# Mutating a nanobody against glucose-inhibited division protein B

The target is glucose-inhibited division protein B from Thioalkalivibrio, possibly a single domain of it: MQLGEKIVLKGINAVWLGLAMTALLVACGGERVSPVTLEQLAASAPAFNGELVETEGVVNRFDDPEHYWLEDDAINRVAVKPGSAVRDHLGENLRVVGRFSYHPEEGRRIEIDAAATAALRASP

The starting binder is a 122-residue nanobody: QVQLQESGGGLVQAGGSLRLSCAASGSNISILDMGWYRQAPGKEREFVATIFFDGYINYADSVKGRFTISRDNAKNTVYLQMNSLKPEDTAVYYCAVIRQRGRGSVDYRYYWGQGTQVTVSS

Folding the sequences together gives this model.
């Protein structure tokens, strides 16, 4: 019970994985996306601070100044940026991937990863 | 069931400063849009400033550069720092929670505090 176990552990400096080793690690690597609900983000914002999250909600906005958020039926809300990533989806339920952050003064926000969010969309 | 209690009003000379506080209970202000409104005798209640749940801020033109809205989510309190006060700033100042009616709507419902009097003498 030796080798396999250690490799599984590894992700770590587990560079081990072979300096010479290649695409397989890249194909399996990459930052994990945590699927979360807006309710979870509202209840436990500090726990998700800095994480790459996948969530969904209805796109809404204010006009002055123009800014956007996602919200659910219980009015749990998370601000989203940039506005251009969601502007065409006002009133629609949208799944997004992005970097979640929480700041005591600015609240909860997601910086949308446009490429990852586009990859989520299954239909054109 | 959100409850709002304003404080910090009073009498001040023109050019002076006051800081209003609005302590909220019954809901966490980090998920709310909140603002300050004011009403002078015989006039309609008018907008002063809003701080949105995501930290965006808007001011009425008449107070830009003189008033600053802020909040402390840990204390569940919104503030209005009023500098360079003028006699025309005399009014009852109300803290409000602002709720959109429906998604994608600009129609709002307001939940008001009791108000605090600000009087600016010339």
């Amino acid at each position: 019970m030796q080798l396999g176990e250690k490799i599984v552990l590894k992700g770590i400096n587990a560079v081990w994985l072979g300096l010479a080793m290649t695409a397989l690690l890249v194909a399996c690597g990459g930052e994990r996306v945590s699927p979360v609900t807006l309710e979870q983000l509202a209840a436990s914002a500090p726990a998700f601070n800095g994480e790459l999250v996948e969530t969904e909600g209805v796109v809404n906005r204010f006009d002055d100044p123009e800014h956007y958020w996602l919200e659910d039926d219980a009015i749990n809300r998370v601000a989203v940026k940039p506005g251009s990533a969601v502007r065409d989806h006002l009133g629609e339920n949208l799944r997004v991937v992005g970097r979640f952050s929480y700041h005591p003064e600015e609240g909860r926000r997601i910086e949308i990863d446009a490429a990852a969010t586009a990859a989520l969309r299954a239909s054109p | 069931q959100v409850q709002l209690q304003e404080s910090g009003g009073g009498l001040v000379q023109a050019g002076g400063s006051l800081r209003l506080s609005c302590a909220a209970s019954g809901s966490n202000i980090s998920i709310l849009d909140m603002g300050w409104y004011r009403q002078a005798p015989g006039k309609e209640r008018e907008f002063v400033a809003t701080i949105f749940f995501d930290g965006y801020i808007n001011y009425a033109d008449s107070v830009k550069g003189r008033f600053t809205i802020s909040r402390d989510n840990a204390k569940n309190t919104v503030y209005l720092q009023m500098n360079s006060l003028k006699p025309e700033d005399t009014a009852v100042y109300y803290c409000a929670v602002i709720r959109q009616r429906g998604r994608g709507s600009v129609d709002y419902r307001y939940y008001w505090g009791q108000g605090t009097q600000v009087t600016v003498s010339s």

The site lies on target strands and loops, with aromatic Phe62, His67 and Trp69 alongside polar Asn60, Glu71 and Arg77. All structures and effects here come from computation, not experiment.

Each chain is numbered sequentially, without an antibody numbering scheme. Mutations are always in the nanobody, and each variant is compared with the working design, the best so far.

## Phe52 to Leu, Tyr56 to Asp, Arg103 to Lys

What happens when two CDR2 aromatics and a CDR3 arginine change together?

The variant is a poorer predicted binder, with no reliable pose. Phe52 originally packs against target Phe62 and His67, Tyr56 against Pro65 and His67, and Arg103 forms a salt bridge with Glu71. Any of the three mutations could be responsible.

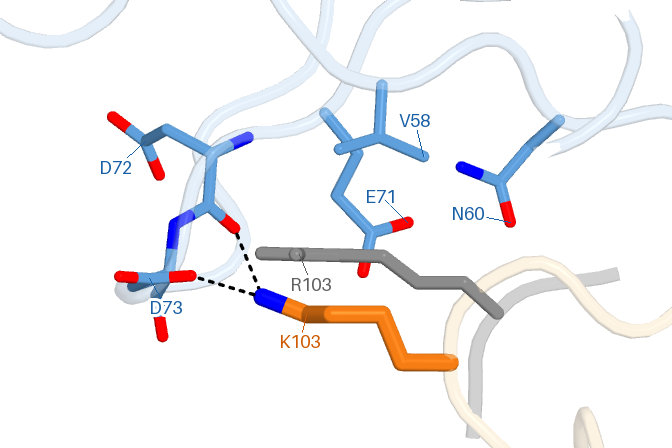
Arg103 to Lys near target Val58 and Glu71, with the old side chain gray, the new one orange and target residues blue. Only one of the repeated predictions is pictured each time, with dashes for its possible hydrogen bonds; the discussion ignores those that don't recur across predictions.

## Phe53 to Trp, Arg103 to Met, Gly104 to His

How does a larger CDR2 ring fare alongside two CDR3 mutations?

The predicted effect is strongly negative, and the model finds no convincing placement. Tryptophan may crowd the spot where Phe53 meets target Trp69 and Arg77 through Ala79. Methionine also cannot keep the salt bridge to target Glu71, so the cause is unresolved.

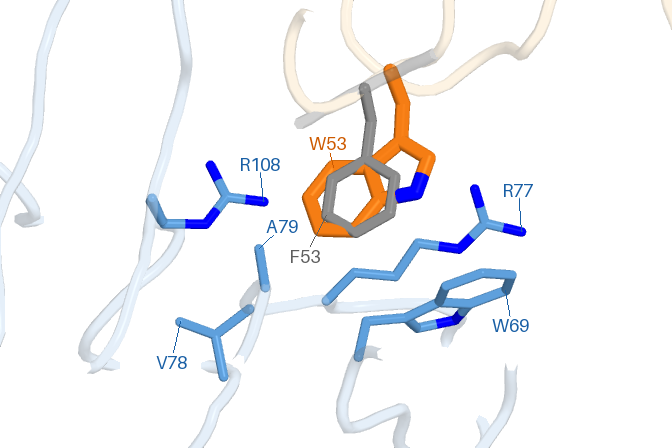
Phe53 to Trp beside target Trp69, Arg77 and Ala79.

## Asp33 to Ser

What does serine do at this CDR1 position?

It is predicted to diminish binding, leaving the pose uncertain. Asp33 forms a salt bridge with target Arg77. Serine is shorter and neutral, so losing that charge pair is the likely explanation.

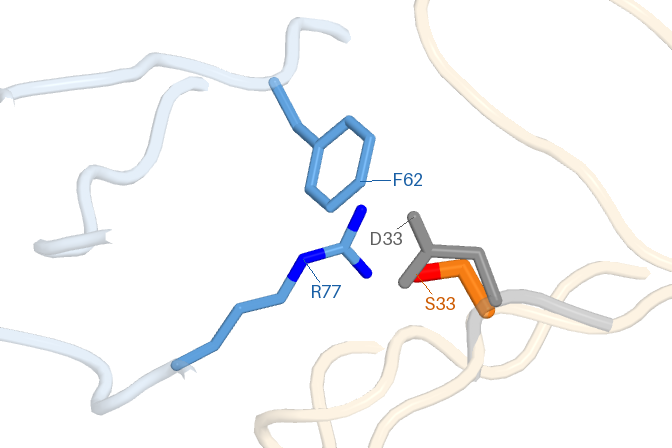
Asp33 to Ser with target Phe62 and Arg77.

## Asp33 to Glu, Asp54 to Glu, Val106 to Gly

What follows from lengthening two acids and removing a CDR3 side chain?

A large predicted loss follows, with no dependable pose. Asp33 pairs with target Arg77 and Asp54 hydrogen-bonds to His67, while Val106 only grazes Asp63. Glutamate keeps the charge but may overshoot these partners, though glycine could also loosen CDR3.

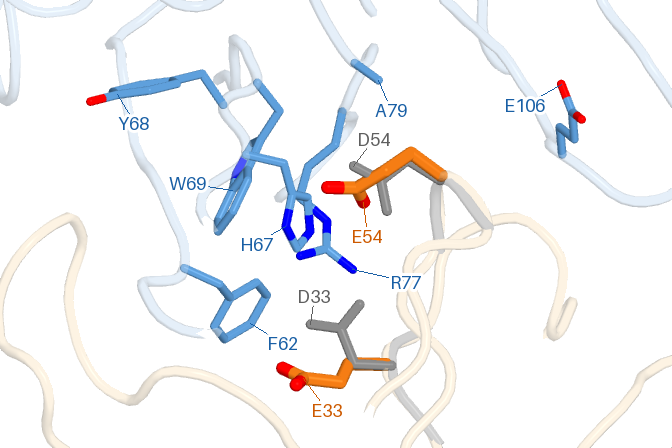
Asp54 to Glu and Asp33 to Glu, laid onto the earlier pose, near target His67 and Arg77.

## Phe53 to Thr, Tyr108 to Phe

How does the binder respond to threonine in CDR2 and phenylalanine in CDR3?

It becomes a better predicted binder, and this variant is now the working design. Thr53 trades the ring's broad packing for a hydrogen bond and packing with target Arg77. Phe108 lies against target Phe62, as tyrosine did.

The pose shifts. Binder Asp54 gains packing on target Arg77 and a backbone-to-backbone hydrogen bond with Arg108, and binder Ile57 reaches Glu105. Meanwhile, binder Ile31 and Asn73 lose hydrogen bonds and Tyr56 leaves target Pro65. The smaller threonine may let CDR2 settle differently, but neither mutation is tested alone.

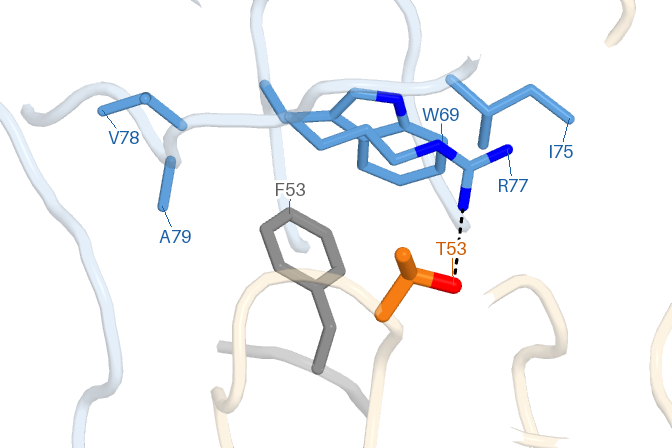
Phe53 to Thr among target Trp69, Arg77 and Ala79.

## Gly55 to Lys

What is the effect of adding a long, charged side chain to CDR2?

The predicted effect is sharply negative, and no trustworthy pose emerges. Gly55 only brushes target Glu105 through Gly107. Despite the nearby acids, lysine may lack room, or the loop may need glycine's backbone freedom.

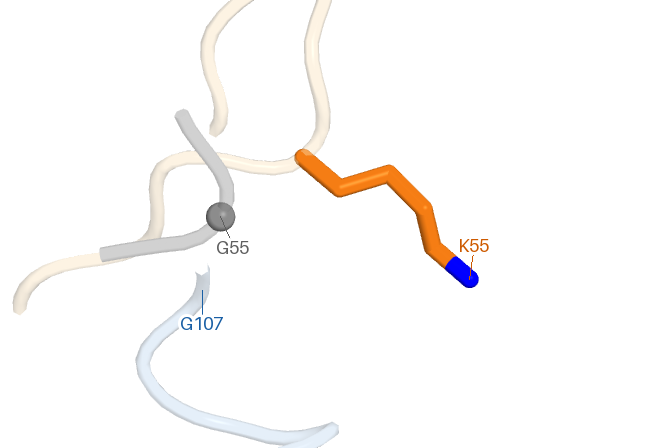
Gly55 to Lys next to target Gly107.

## Tyr56 to Ser

How does a small alcohol compare with tyrosine in CDR2?

Serine makes a much poorer predicted binder whose placement is uncertain. Tyr56 packs against target His67, and serine keeps a hydroxyl but discards the ring, suggesting that the ring supplies the useful contact.

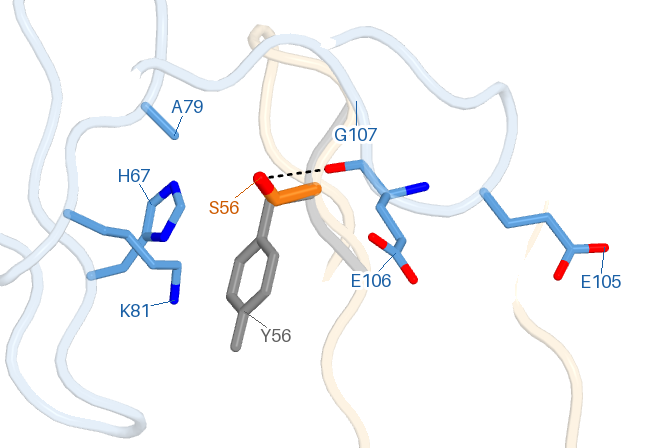
Tyr56 to Ser near target His67 and Glu105.

## Tyr56 to Phe

And if only the hydroxyl is removed?

This is a predicted gain, and Phe56 joins the working design. The ring stays against target His67 and also reaches Pro65. A nonpolar aromatic seems to suit this surface, consistent with the losses in variants carrying serine or aspartate here.

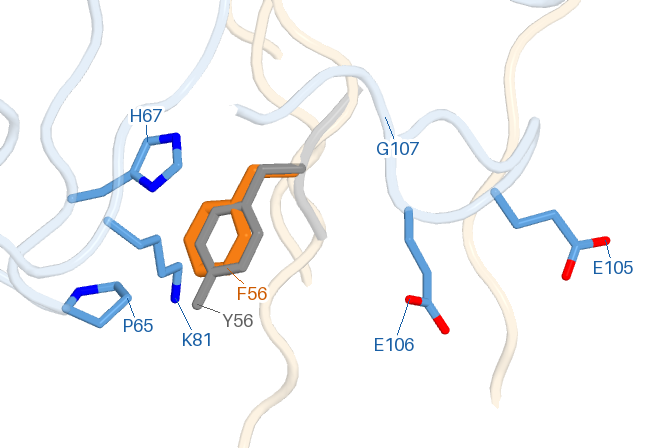
Tyr56 to Phe beside target Pro65 and His67.

## Asp54 to Lys, Ile98 to Arg

What do new positive charges in CDR2 and CDR3 bring?

They are predicted to diminish binding greatly, and the pose becomes unreliable. Lysine replaces an acid that hydrogen-bonds to target His67 and lies against Arg77, inviting repulsion. Arginine puts charge where Ile98 packs on target Phe62. Either could contribute.

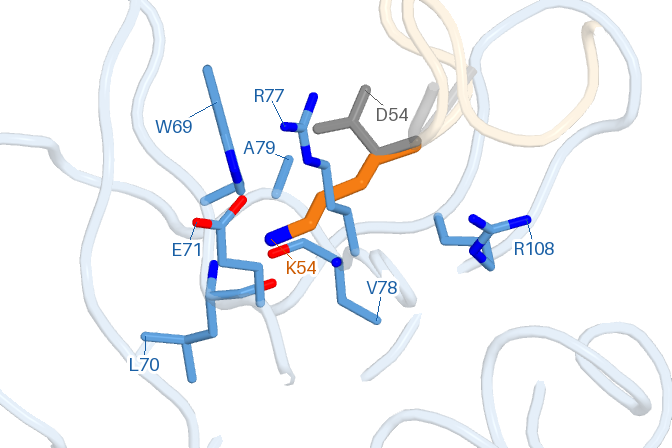
Asp54 to Lys, laid onto the earlier pose, near target Trp69, Arg77 and Arg108.

## Ile98 to Met, Gly104 to Glu, Phe108 to Asp

How does CDR3 fare with a methionine and two acids?

The result is a large predicted loss. Met98 still packs on target Phe62, but Asp108 gives up that contact, and Glu104 loses glycine's backbone hydrogen bond to Asn60. The pose shifts, and binder Gln100 loses its bonds to target Asn60 and Arg61. The acids are plausible, though unproven, causes.

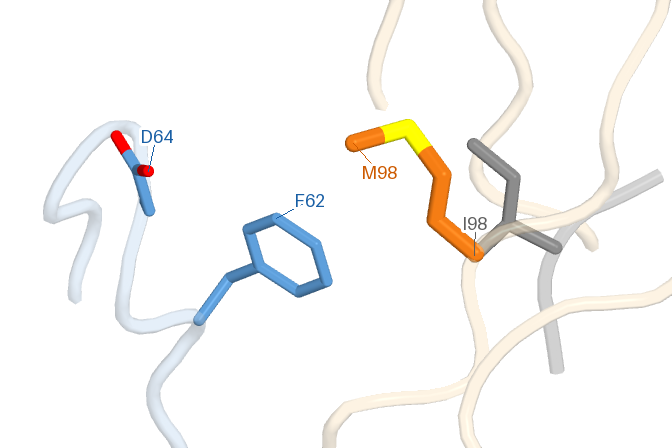
Ile98 to Met with target Phe62 and Asp64.

## Gln100 to Arg

What happens when this CDR3 amide becomes a base?

The variant is a far poorer predicted binder. Gln100 hydrogen-bonds to target Asn60 and the backbone of Arg61. Arginine loses both bonds and sits near target Arg77, probably adding repulsion.

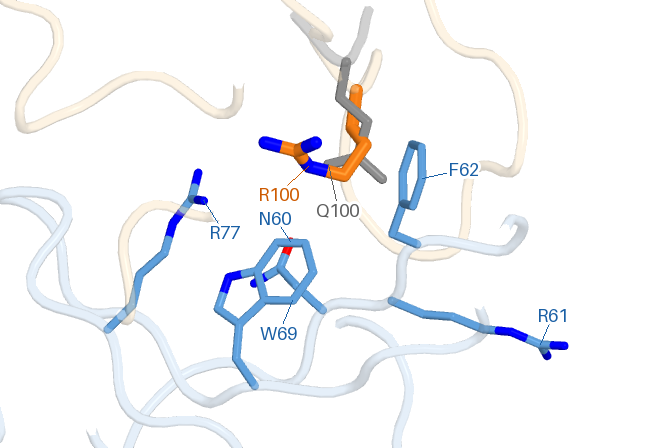
Gln100 to Arg among target Asn60, Arg61 and Arg77.

## Phe52 to Trp, Gln100 to Thr

What comes of enlarging a CDR2 ring while shortening a CDR3 side chain?

The predicted effect is strongly negative. Trp52 keeps target Phe62 and His67 and adds Trp69, but Thr100 makes no stable contact. Binder Ile57 also leaves target Glu105, and binder Arg103 loses its salt bridge. Threonine may be too short to replace glutamine, though tryptophan's bulk could contribute.

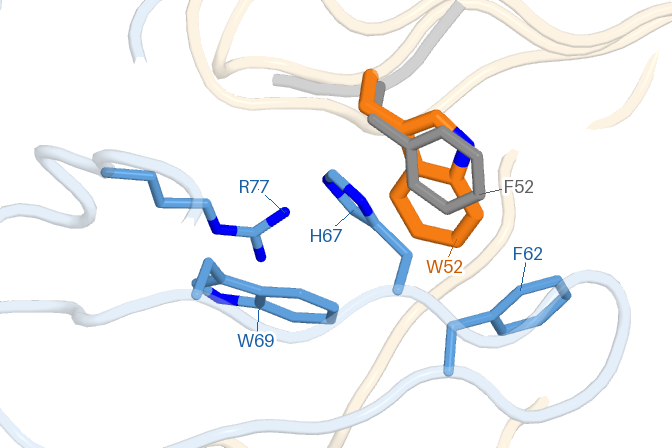
Phe52 to Trp with target Phe62, His67 and Trp69.

## Ile31 to Thr, Arg103 to Leu, Gly104 to Lys

How does a polar CDR1 mutation combine with these two in CDR3?

Together they give a large predicted loss. Thr31 still packs on target Ile75, and Leu103 on Val58 and Asn60, but the salt bridge to Glu71 disappears. Lys104 exchanges glycine's backbone bond to target Asn60 for packing on Leu90 and Gly91. The lost polar contacts may outweigh that packing.

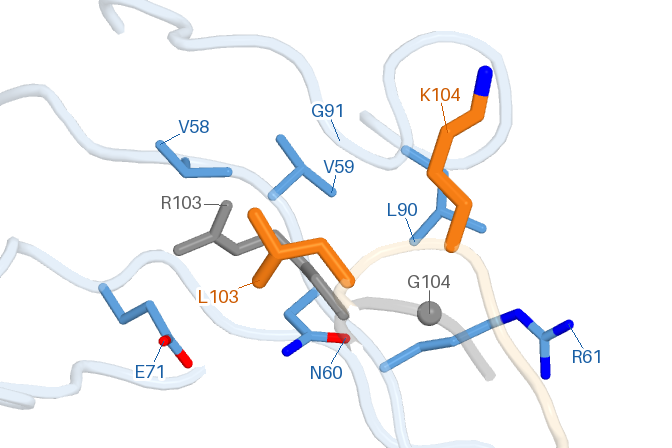
Arg103 to Leu and Gly104 to Lys near target Asn60, Glu71 and Leu90.

## Gly104 to Thr

What does a modest side chain do here on its own?

It is predicted to diminish binding sharply. The backbone hydrogen bond to target Asn60 goes, and threonine only skims Leu90. Glycine probably permits the loop shape this bond requires, which fits the losses in every variant replacing it.

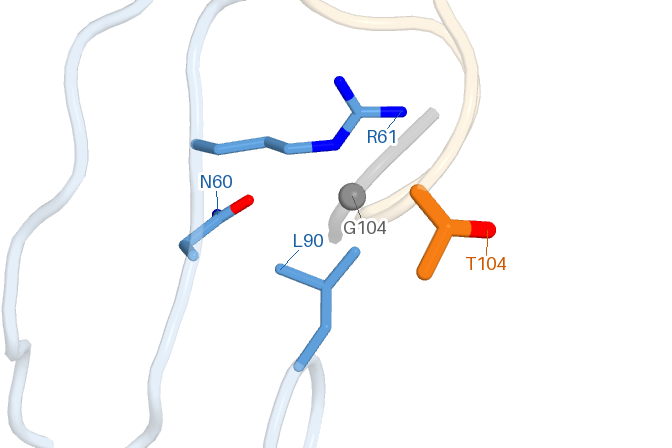
Gly104 to Thr with target Asn60, Arg61 and Leu90.

## Phe52 to Leu, Ile57 to Gln, Val106 to Asn

How do a leucine and two amides fare across CDR2 and CDR3?

They are predicted to boost binding, and all three enter the working design. Leu52 retains packing on target Phe62 and His67, and Gln57 on Glu105. Asn106 adds a hydrogen bond to target Asp63, which valine could only pack against. Binder Asp33 and Gln100 also gain packing on target Phe62.

The new bond may help, but the credit cannot be divided. Leu52 also appeared in a poorer predicted binder, so its effect cannot be read from either combination.

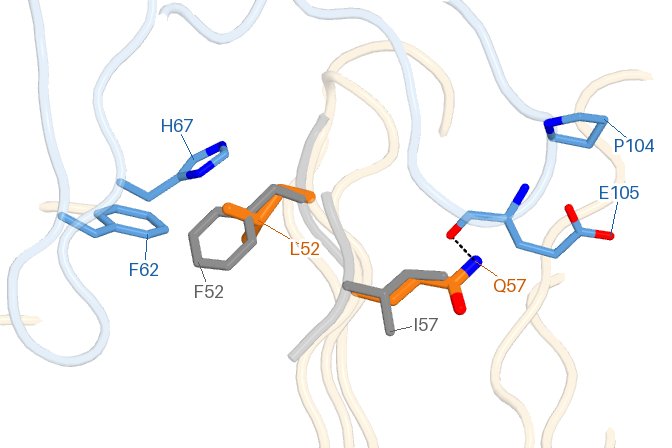
Phe52 to Leu and Ile57 to Gln beside target Phe62, His67 and Glu105.

## Asp54 to Phe

What happens when this CDR2 acid becomes aromatic?

The variant is a much poorer predicted binder. Phe54 packs widely, on target His67, Trp69 and Arg77 through Ala79, but loses aspartate's hydrogen bonds to His67 and Arg108. Binder Thr53 gains a bond to target Arg77 while losing one to Arg108, and binder Asp33 and Leu52 each lose some packing. Added nonpolar surface apparently cannot replace the polar network.

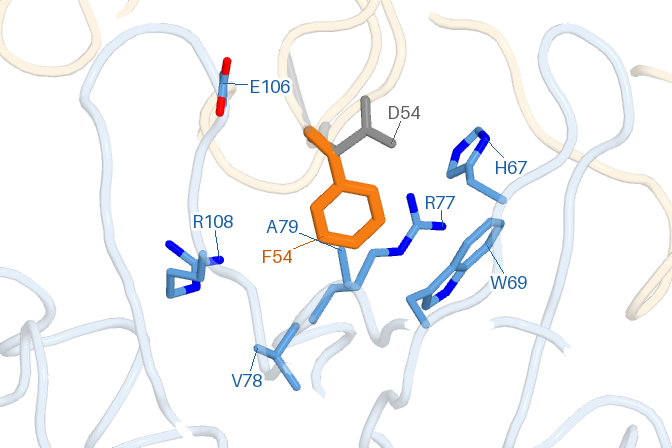
Asp54 to Phe, with the old binder laid onto the new pose, near target His67, Trp69 and Arg77.

## Asp54 to Ala, Arg103 to Ile, Gly104 to Glu

What does alanine in CDR2 do alongside two CDR3 mutations?

The combination is a large predicted loss, without a credible pose. Alanine cannot keep the side-chain bond to target His67, and glutamate replaces the glycine bonded to Asn60. Isoleucine may also alter packing on target Val58, so the causes remain entangled.

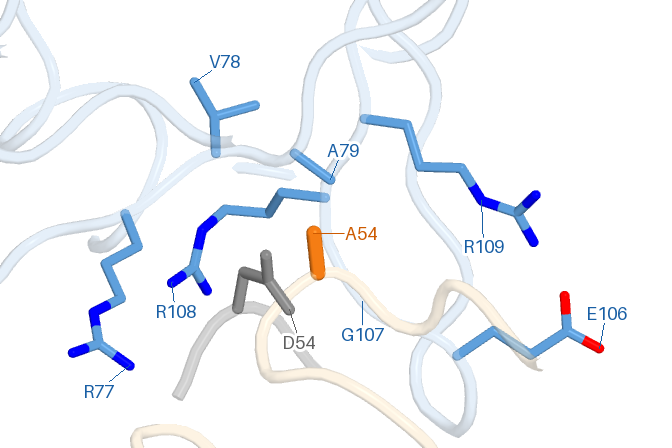
Asp54 to Ala near target Arg77 and Arg108.

## The resulting design

The best design carries Phe52 to Leu, Phe53 to Thr, Tyr56 to Phe, Ile57 to Gln, Val106 to Asn and Tyr108 to Phe. It is a far better predicted binder than the start, with a confidently modelled interface.

Its sequence is: QVQLQESGGGLVQAGGSLRLSCAASGSNISILDMGWYRQAPGKEREFVATILTDGFQNYADSVKGRFTISRDNAKNTVYLQMNSLKPEDTAVYYCAVIRQRGRGSNDFRYYWGQGTQVTVSS

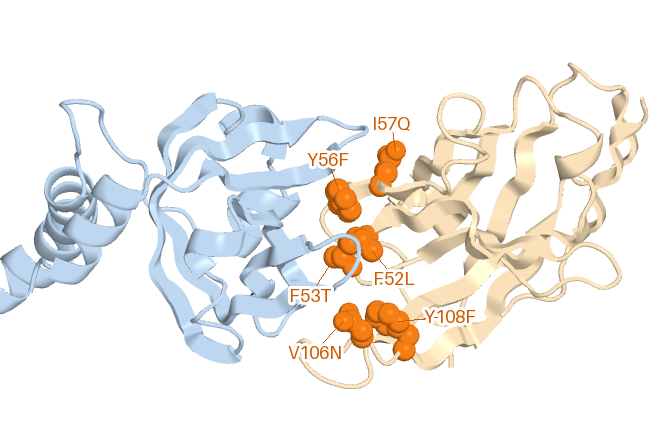
The final complex, with the target pale blue, the binder pale orange and mutated side chains as orange spheres.

## What this target wants

The predictions favor a precise polar framework: binder Asp33 paired with target Arg77, Asp54 bonded to His67 and the Arg108 backbone, and Gln100 and Gly104 holding Asn60. Around it, they favor nonpolar packing, with binder Phe56 on target Pro65 and His67, and Leu52 and Phe108 on Phe62. Small, polar Thr53 beside target Arg77 and the Asn106 amide facing Asp63 also appear suitable, although the evidence for these, Leu52 and Phe108 comes only from combinations.

The predictions argue against replacing binder Gly55 or Gly104, removing the ring at 56, neutralizing Asp33 or bringing positive charge toward target Arg77. Above all, they disfavor trading well-placed hydrogen bonds for extra bulk.